The target is a nucleotidyltransferase from Synergistota.

Target sequence: MISFDQYEWALERYGEMLDYWKEAEQNRQADRLVLEAAREALVRRFEYLVESAWKTCKRLLIETEGYSGEIGPKTLFRLAGGLGMLDAETWITFWDAHLGTSHDYSEEKSGALLHHAEALEKQASLLLDAMRLKLAAGAGDG

Starting nanobody, numbered sequentially along the chain: QVQLQESGGGLVQAGGSLRLSCAASGNIFSLKDMGWYRQAPGKEREFVAAIIPGGNTFYADSVKGRFTISRDNAKNTVYLQMNSLKPEDTAVYYCASLDDDYWGQGTQVTVSS

Here is the predicted structure of the unmutated complex.
């Protein structure tokens, strides 16, 4: 049985932190420590959402395509891309970015990671839709 | 370190067939997720087929029913049987170890009308 509940929660929590971070960055009175905490939380939720996408999509494809055995992350994204569920190059970019750490606070590295922040929210929402369609098609169309 | 070597490309008439081979060497114990990609001039590299442990296979919609991926673990070789070839299949075909990002140098397939 495939549930999207954990993925949907991860996406919702990511979106909330993204919105908060964007508003905090624009607030001239925002406490510097609050801004730093929001940035670090967003990076953490970015990482969690990307992991959740991989694991959820993997379980879905195992069920709907009848696979057995281990499927690695980049292989999973490439298979899902071949099925038209997502853009594999974009998701591999997110995957590689999430493997980086947020321990280096350089402005360049933080900015590079956060460059993907809005794209991830959009692409994760599109992937949720694609996974729902894939599950429904397996149940109804054979 | 893994080396992948493609072979079997060439010129073929539309409707014809080719069989590509991808031999793996180096530190290759139980290579897992293998696949084929292709790249036509001026286009992005695109997924063609994959084979994962247990023998499960994936195909791009454009090649389903025409192409078959298989493997021979004893020979550390992956194959792509390409039938009913179309001019649109003209590309450089790359073998890949998908999760590890090892890539071959490619073999040219040209399908003439």
């Amino acid at each position: 049985m495939i549930s999207f509940d954990q993925y949907e929660w991860a996406l919702e929590r990511y979106g909330e932190m993204l919105d908060y971070w964007k508003e905090a960055e624009q607030n001239r009175q925002a406490d510097r420590l609050v801004l730093e905490a929001a940035r670090e939380a967003l990076v953490r939720r970015f990482e969690y959402l990307v992991e959740s996408a991989w694991k959820t999509c993997k379980r879905l494809l195992i069920e709907t395509e009848g696979y057995s055995g281990e499927i690695g992350p980049k292989t999973l994204f490439r298979l899902a891309g071949g099925l038209g569920m997502l853009d594999a190059e974009t998701w591999i970019t997110f995957w590689d970015a999430h493997l980086g750490t947020s321990h280096d606070y350089s402005e360049e590295k933080s900015g590079a990671l956060l460059h993907h922040a809005e794209a991830l929210e959009k692409q994760a929402s599109l992937l949720l839709d694609a996974m729902r369609l894939k599950l429904a098609a397996g149940a109804g169309d054979g | 370190q893994v080396q992948l070597q493609e072979s079997g490309g060439g010129l073929v008439q539309a409707g014809g067939s080719l069989r590509l081979s991808c031999a793996a060497s180096g530190n290759i114990f139980s290579l897992k997720d293998m696949g084929w990609y292709r790249q036509a001039p001026g286009k992005e590299r695109e997924f063609v087929a994959a084979i994962i442990p247990g023998g499960n296979t994936f195909y791009a919609d454009s090649v389903k029913g025409r192409f078959t991926i298989s493997r021979d673990n004893a020979k550390n070789t992956v194959y792509l049987q390409m039938n009913s070839l179309k001019p649109e299949d003209t590309a450089v075909y790359y073998c890949a170890s998908l999760d590890d990002d090892y890539w071959g140098q490619g073999t040219q397939v040209t399908v003439s009308s």

Every structure and binding outcome described here is computed, not measured.

Problem 1. How would P53K, in the binder's CDR2, change its engagement with the target?

Solution. It strengthens predicted engagement and is carried forward. P53 only grazes target S68 and E70, and the lysine finds no lasting partner, while binder D99 stops resting against target G72. These contacts do not explain the gain, though removing proline may relax the loop, or the positive charge may suit nearby target E70.

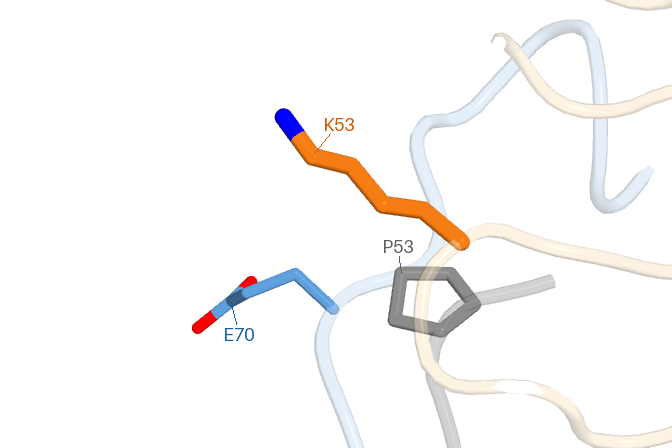
P53K near target E70, with the old side chain in gray, the new one in orange and the target in blue. The close-ups each come from a single predicted structure, whose polar contacts are dashed; only those that persist from model to model count as bonds in the text.

Problem 2. Does I52Y, also in CDR2, make the nanobody bind better?

Solution. No, it is predicted to bind far worse, so I52 stays. The isoleucine lies against target Y67, whereas the tyrosine variant cannot be placed reliably on the target. A large, rigid ring probably does not fit here.

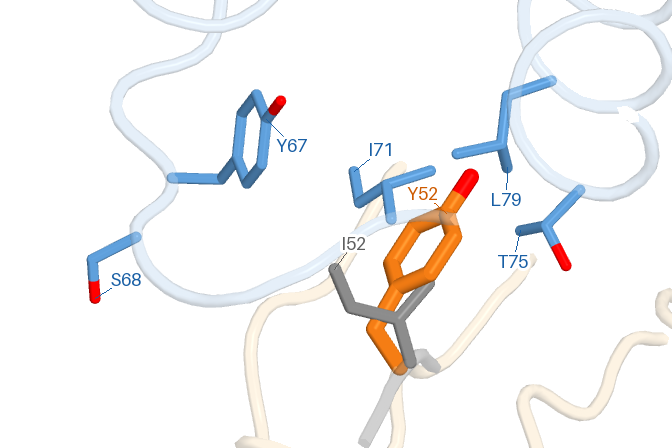
I52Y laid onto the earlier design's pose, with target Y67, I71, T75 and L79.

Problem 3. Following L98W in CDR3, how does the binder compare with the best design so far?

Solution. It is predicted to bind worse and is set aside. L98 touches target T75 and R78, and its backbone hydrogen-bonds to R78. Tryptophan keeps both neighbors and reaches target L79, but that bond disappears, as does the one from binder N56 to the backbone of target G66. The double ring may be bulky enough to disturb the surrounding fit.

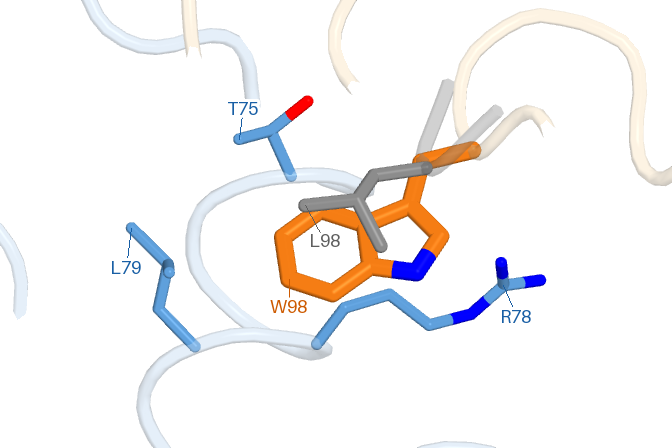
L98W beside target T75, R78 and L79.

Problem 4. How would I52H in CDR2 change engagement with the target?

Solution. It greatly weakens modelled engagement and is dropped. Histidine meets target Y67 as isoleucine does, and binder D99 even gains a hydrogen bond to the backbone of target T75, so the contacts leave the loss unexplained. A flat, polar ring may be a poor replacement for a compact hydrophobic side chain.

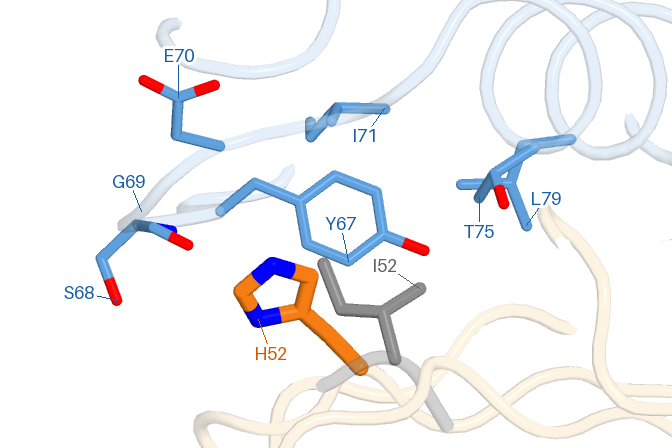
I52H among target Y67, I71, T75 and L79.

Problem 5. Does N56G in CDR2 improve binding?

Solution. No, predicted binding stays about the same, and N56 is retained. Asparagine hydrogen-bonds to the backbone of target G66 and S68 and leans on Y67, while glycine makes no consistent contact. Those bonds seem to bring little net benefit, perhaps because water can satisfy the same groups.

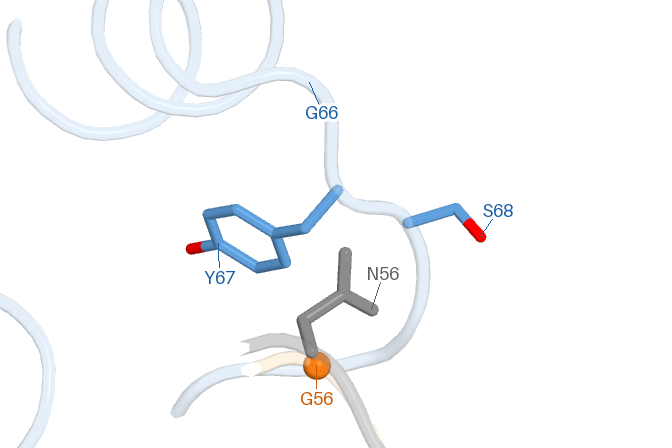
N56G next to target G66, Y67 and S68.

Problem 6. With F58N in CDR2, how does the binder compare with the best design so far?

Solution. It is expected to bind worse and is not kept. F58 lies across target E65, Y67 and L79, whereas asparagine offers only a hydrogen bond to Y67. That polar link apparently cannot repay the loss of buried hydrophobic surface.

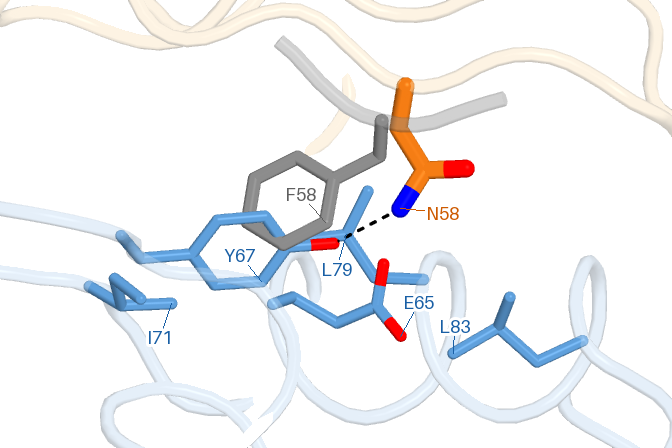
F58N with target E65, Y67, L79 and L83.

Problem 7. How would F58L change the binder's engagement with the target?

Solution. It strengthens computed engagement, making P53K+F58L the best design so far. Leucine gives up the ring's contacts with target E65 and Y67, keeps L79 and adds L83. Binder I52 now also reaches target L79, and binder D99 gains a hydrogen bond to the backbone of target T75. A smaller hydrophobic side chain may nest better against the target's helical leucines, letting its neighbors settle too.

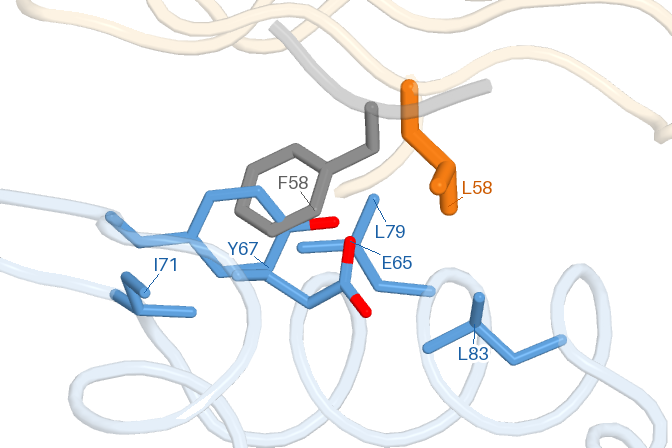
F58L with target E65, Y67, L79 and L83.

Problem 8. Does D99S in CDR3 make the nanobody bind better?

Solution. No, modelled binding is essentially unchanged, so D99 remains. Aspartate hydrogen-bonds to target T75, including its backbone, while serine merely brushes target K74, T75 and R78. The aspartate's bonds appear dispensable here, possibly because stripping water from a charged group costs about as much as they return.

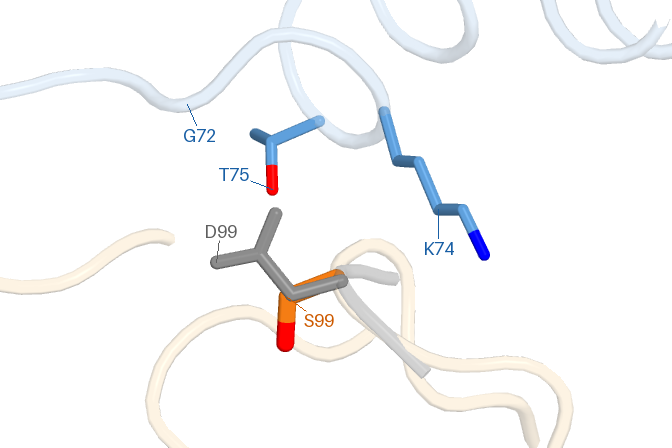
D99S near target G72, K74 and T75.

Problem 9. Following L58G in CDR2, how does the binder compare with the best design so far?

Solution. Its predicted binding is far worse, and L58 stays. Leucine sits against target L79 and L83, but with glycine no dependable bound arrangement emerges. Removing the side chain probably leaves this hydrophobic patch uncovered and may also loosen the binder's backbone.

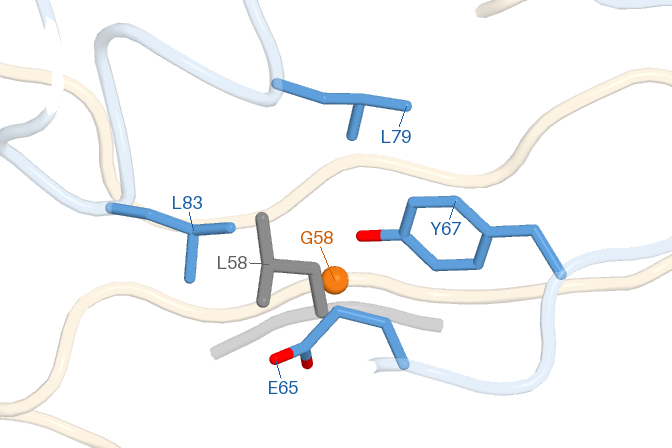
L58G with target E65, Y67, L79 and L83.

Problem 10. What would N56I in CDR2 do to engagement with the target?

Solution. It sharply weakens predicted engagement and is discarded. Isoleucine still touches target Y67 but loses the hydrogen bonds to the backbone of G66 and S68, and binder D99 loses its bond to the backbone of target T75. Since glycine sheds the asparagine's bonds without penalty, the likelier cause is a branched, nonpolar side chain sitting awkwardly beside the target's loop.

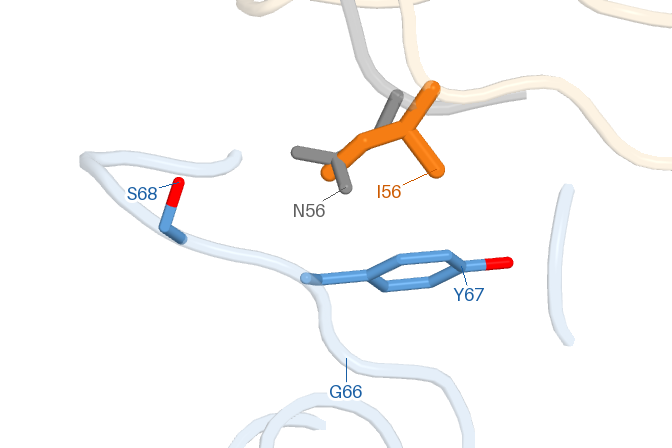
N56I next to target G66, Y67 and S68.

Problem 11. Does I52F in CDR2 improve binding?

Solution. No, computed binding is much worse, so I52 is kept. Isoleucine now fits against target Y67, I71 and L79, whereas the phenylalanine variant has no trustworthy placement. Tyrosine, histidine and phenylalanine differ in polarity yet all fare badly, which points to ring shape and bulk as the difficulty.

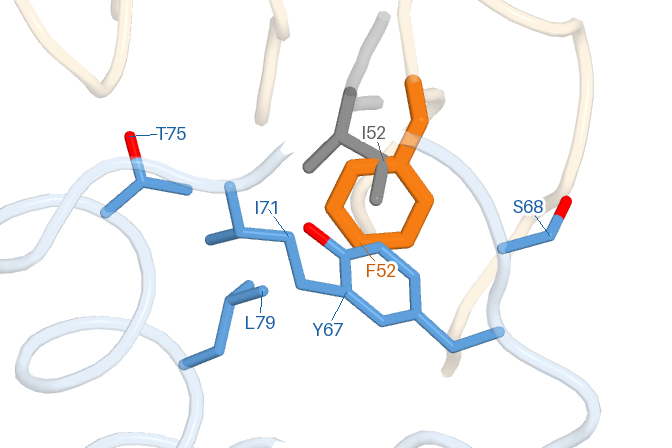
I52F among target Y67, I71, T75 and L79.

Problem 12. After D33V in CDR1, how does the binder compare with the best design so far?

Solution. It is predicted to bind far worse, and D33 stays. Aspartate both touches and hydrogen-bonds to target T75, while the valine variant's position on the target is uncertain. A branched hydrophobic group may be a poor neighbor for the threonine's hydroxyl.

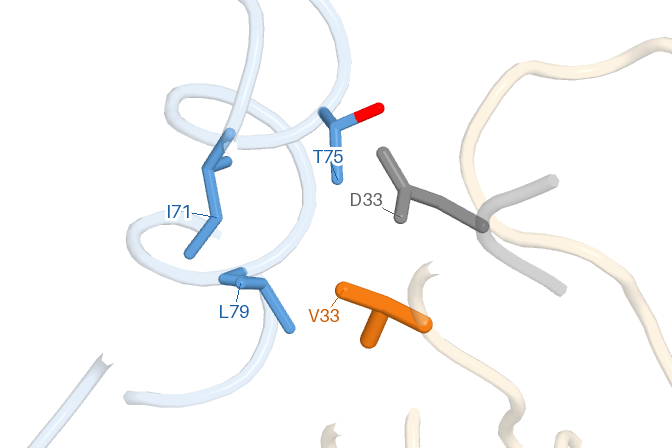
D33V near target I71, T75 and L79.

Problem 13. How would L98R in CDR3 change engagement with the target?

Solution. It greatly weakens modelled engagement and is not adopted. Leucine rests on target T75 and R78, with a backbone hydrogen bond to R78, but the arginine variant yields no convincing complex. Repulsion is a plausible cause, since the new positive charge would lie near target K74 and R78.

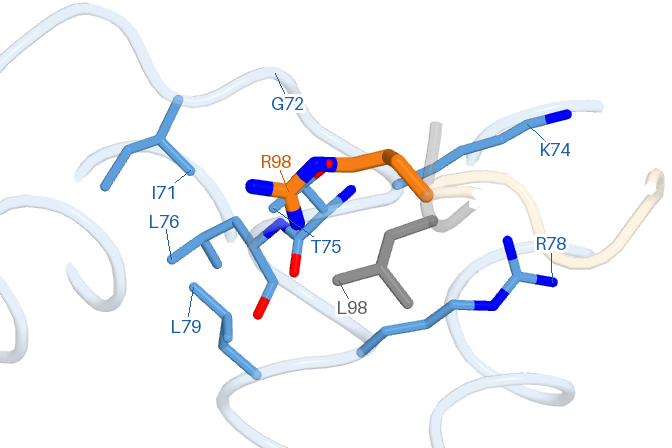
L98R laid onto the earlier design's pose, with target K74, T75, R78 and L79.

Problem 14. Does L98F make the nanobody bind better?

Solution. Yes, predicted binding goes up, and P53K+F58L+L98F becomes the best design so far. Phenylalanine keeps leucine's contacts with target T75 and R78, although the backbone hydrogen bond to R78 is lost. An aromatic face can lie favorably along an arginine, and a single ring may do so without tryptophan's bulk. Both aromatic variants lose that bond, so its loss alone cannot explain the tryptophan result.

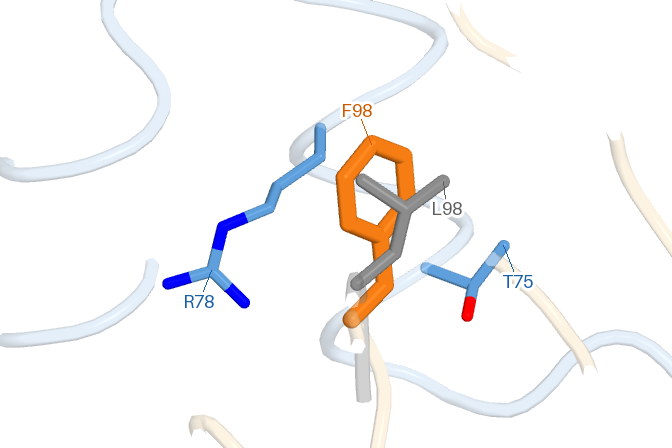
L98F beside target T75 and R78.

Problem 15. Following D99T in CDR3, how does the binder compare with the best design so far?

Solution. It is expected to bind worse, so D99 remains. The hydrogen bonds to target T75 give way to glancing contact with K74 and T75. Serine loses those bonds without harm, so threonine's extra methyl group may fit the loop poorly. However, the neighboring binder residue is now F98 rather than L98, which could also matter.

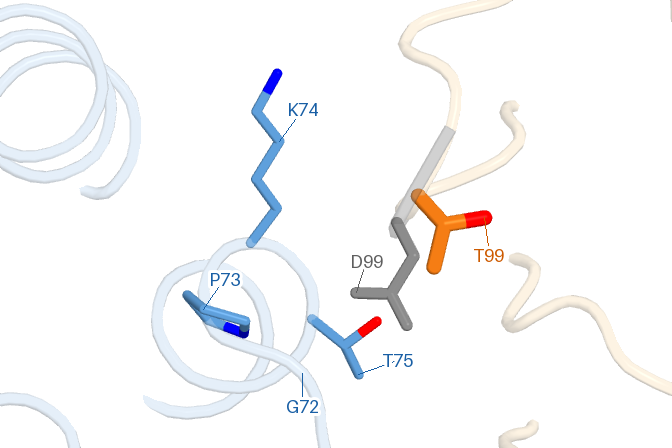
D99T near target G72, P73, K74 and T75.

Problem 16. How would D33N in CDR1 change the binder's engagement with the target?

Solution. It leaves predicted engagement about the same, and D33 is retained. Asparagine still rests against target T75 but no longer hydrogen-bonds to it. Taken with the valine result, this suggests that aspartate's shape and polarity matter more than its charge or that particular bond.

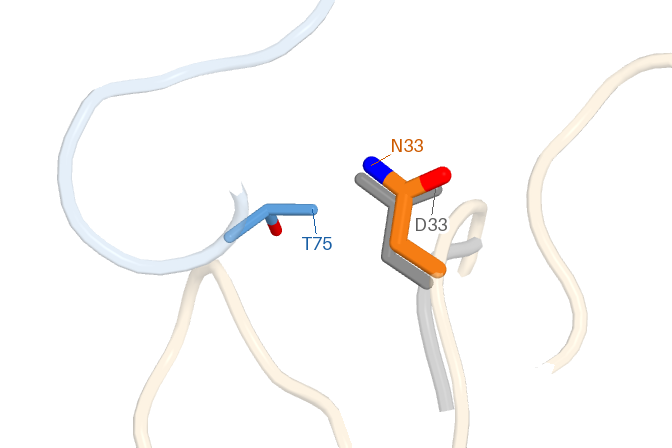
D33N beside target T75.

Problem 17. Does A50V in CDR2 improve binding?

Solution. No, modelled binding is far worse, so A50 stays. Alanine only skims target L79, while valine presses against target T75. The new contact does not itself explain the loss, but the added bulk may crowd a target residue on which binder D33, F98 and D99 already converge.

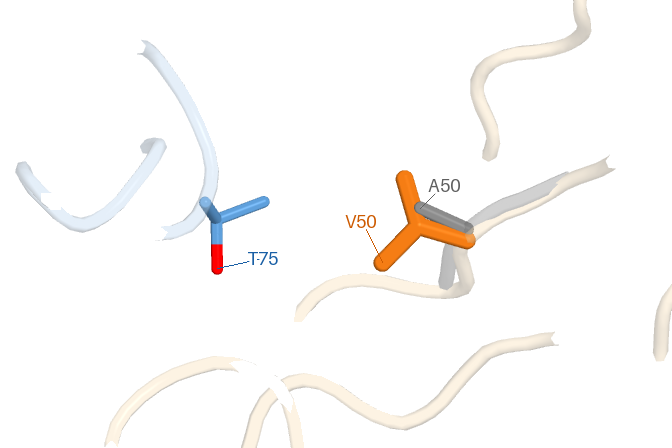
A50V near target T75, with the old binder laid onto the new pose.

Problem 18. With L31I in CDR1, how does the binder compare with the best design so far?

Solution. It is predicted to bind comparably, and L31 is kept. Neither side chain stays in contact with the target, so exchanging these similar hydrophobic residues presumably changes little at the interface.

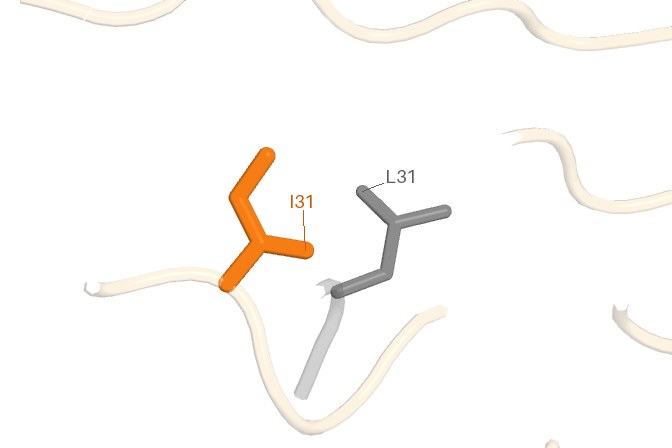
L31I with the old binder laid onto the new pose and no target residue close enough to draw.

The best design overall carries P53K+F58L+L98F. It is predicted to bind far better than the starting nanobody, and its interface is modelled with moderate confidence.

Final sequence: QVQLQESGGGLVQAGGSLRLSCAASGNIFSLKDMGWYRQAPGKEREFVAAIIKGGNTLYADSVKGRFTISRDNAKNTVYLQMNSLKPEDTAVYYCASFDDDYWGQGTQVTVSS

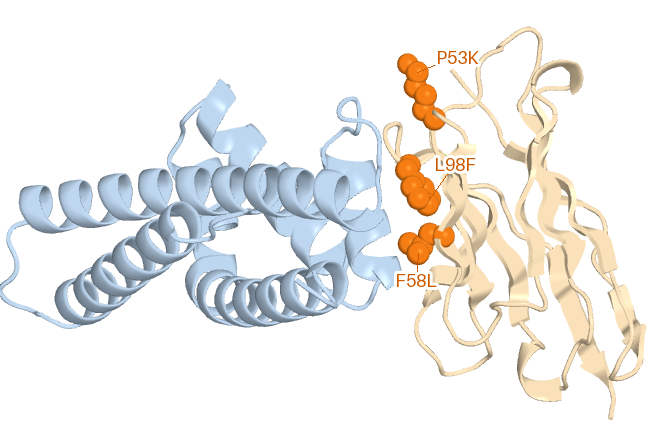
The whole final complex, with the target in pale blue, the binder in pale orange and the side chains of P53K+F58L+L98F as orange spheres.

The predictions favor a binder that covers the target's helical surface from K74 to L83, and the adjoining loop residue Y67, with closely sized side chains. At binder position 58 they prefer leucine, against target L79, G82 and L83, over phenylalanine, asparagine or glycine. At binder position 52 they prefer isoleucine, against target Y67 and L79, over every ring tried. At binder position 98, phenylalanine suits target T75 and R78 better than leucine, tryptophan or arginine does.

Around target T75, the predictions favor small polar residues on the binder: aspartate or asparagine at 33, and aspartate at 99, where serine also serves alongside L98. Lysine is preferred to proline at binder position 53, without a clear contact to explain it. Binder D101 forms salt bridges with target K74 and R78, and binder framework residue F47 rests on target G82, though no variant tests either.

The substitutions to avoid, by these predictions, are rings at binder position 52, loss of the hydrophobic side chain at 58, arginine or excess bulk at 98, and side chains that branch close to the backbone at 33, 50, 56 and 99. Across this site, shape appears to be a better guide to predicted binding than any single hydrogen bond.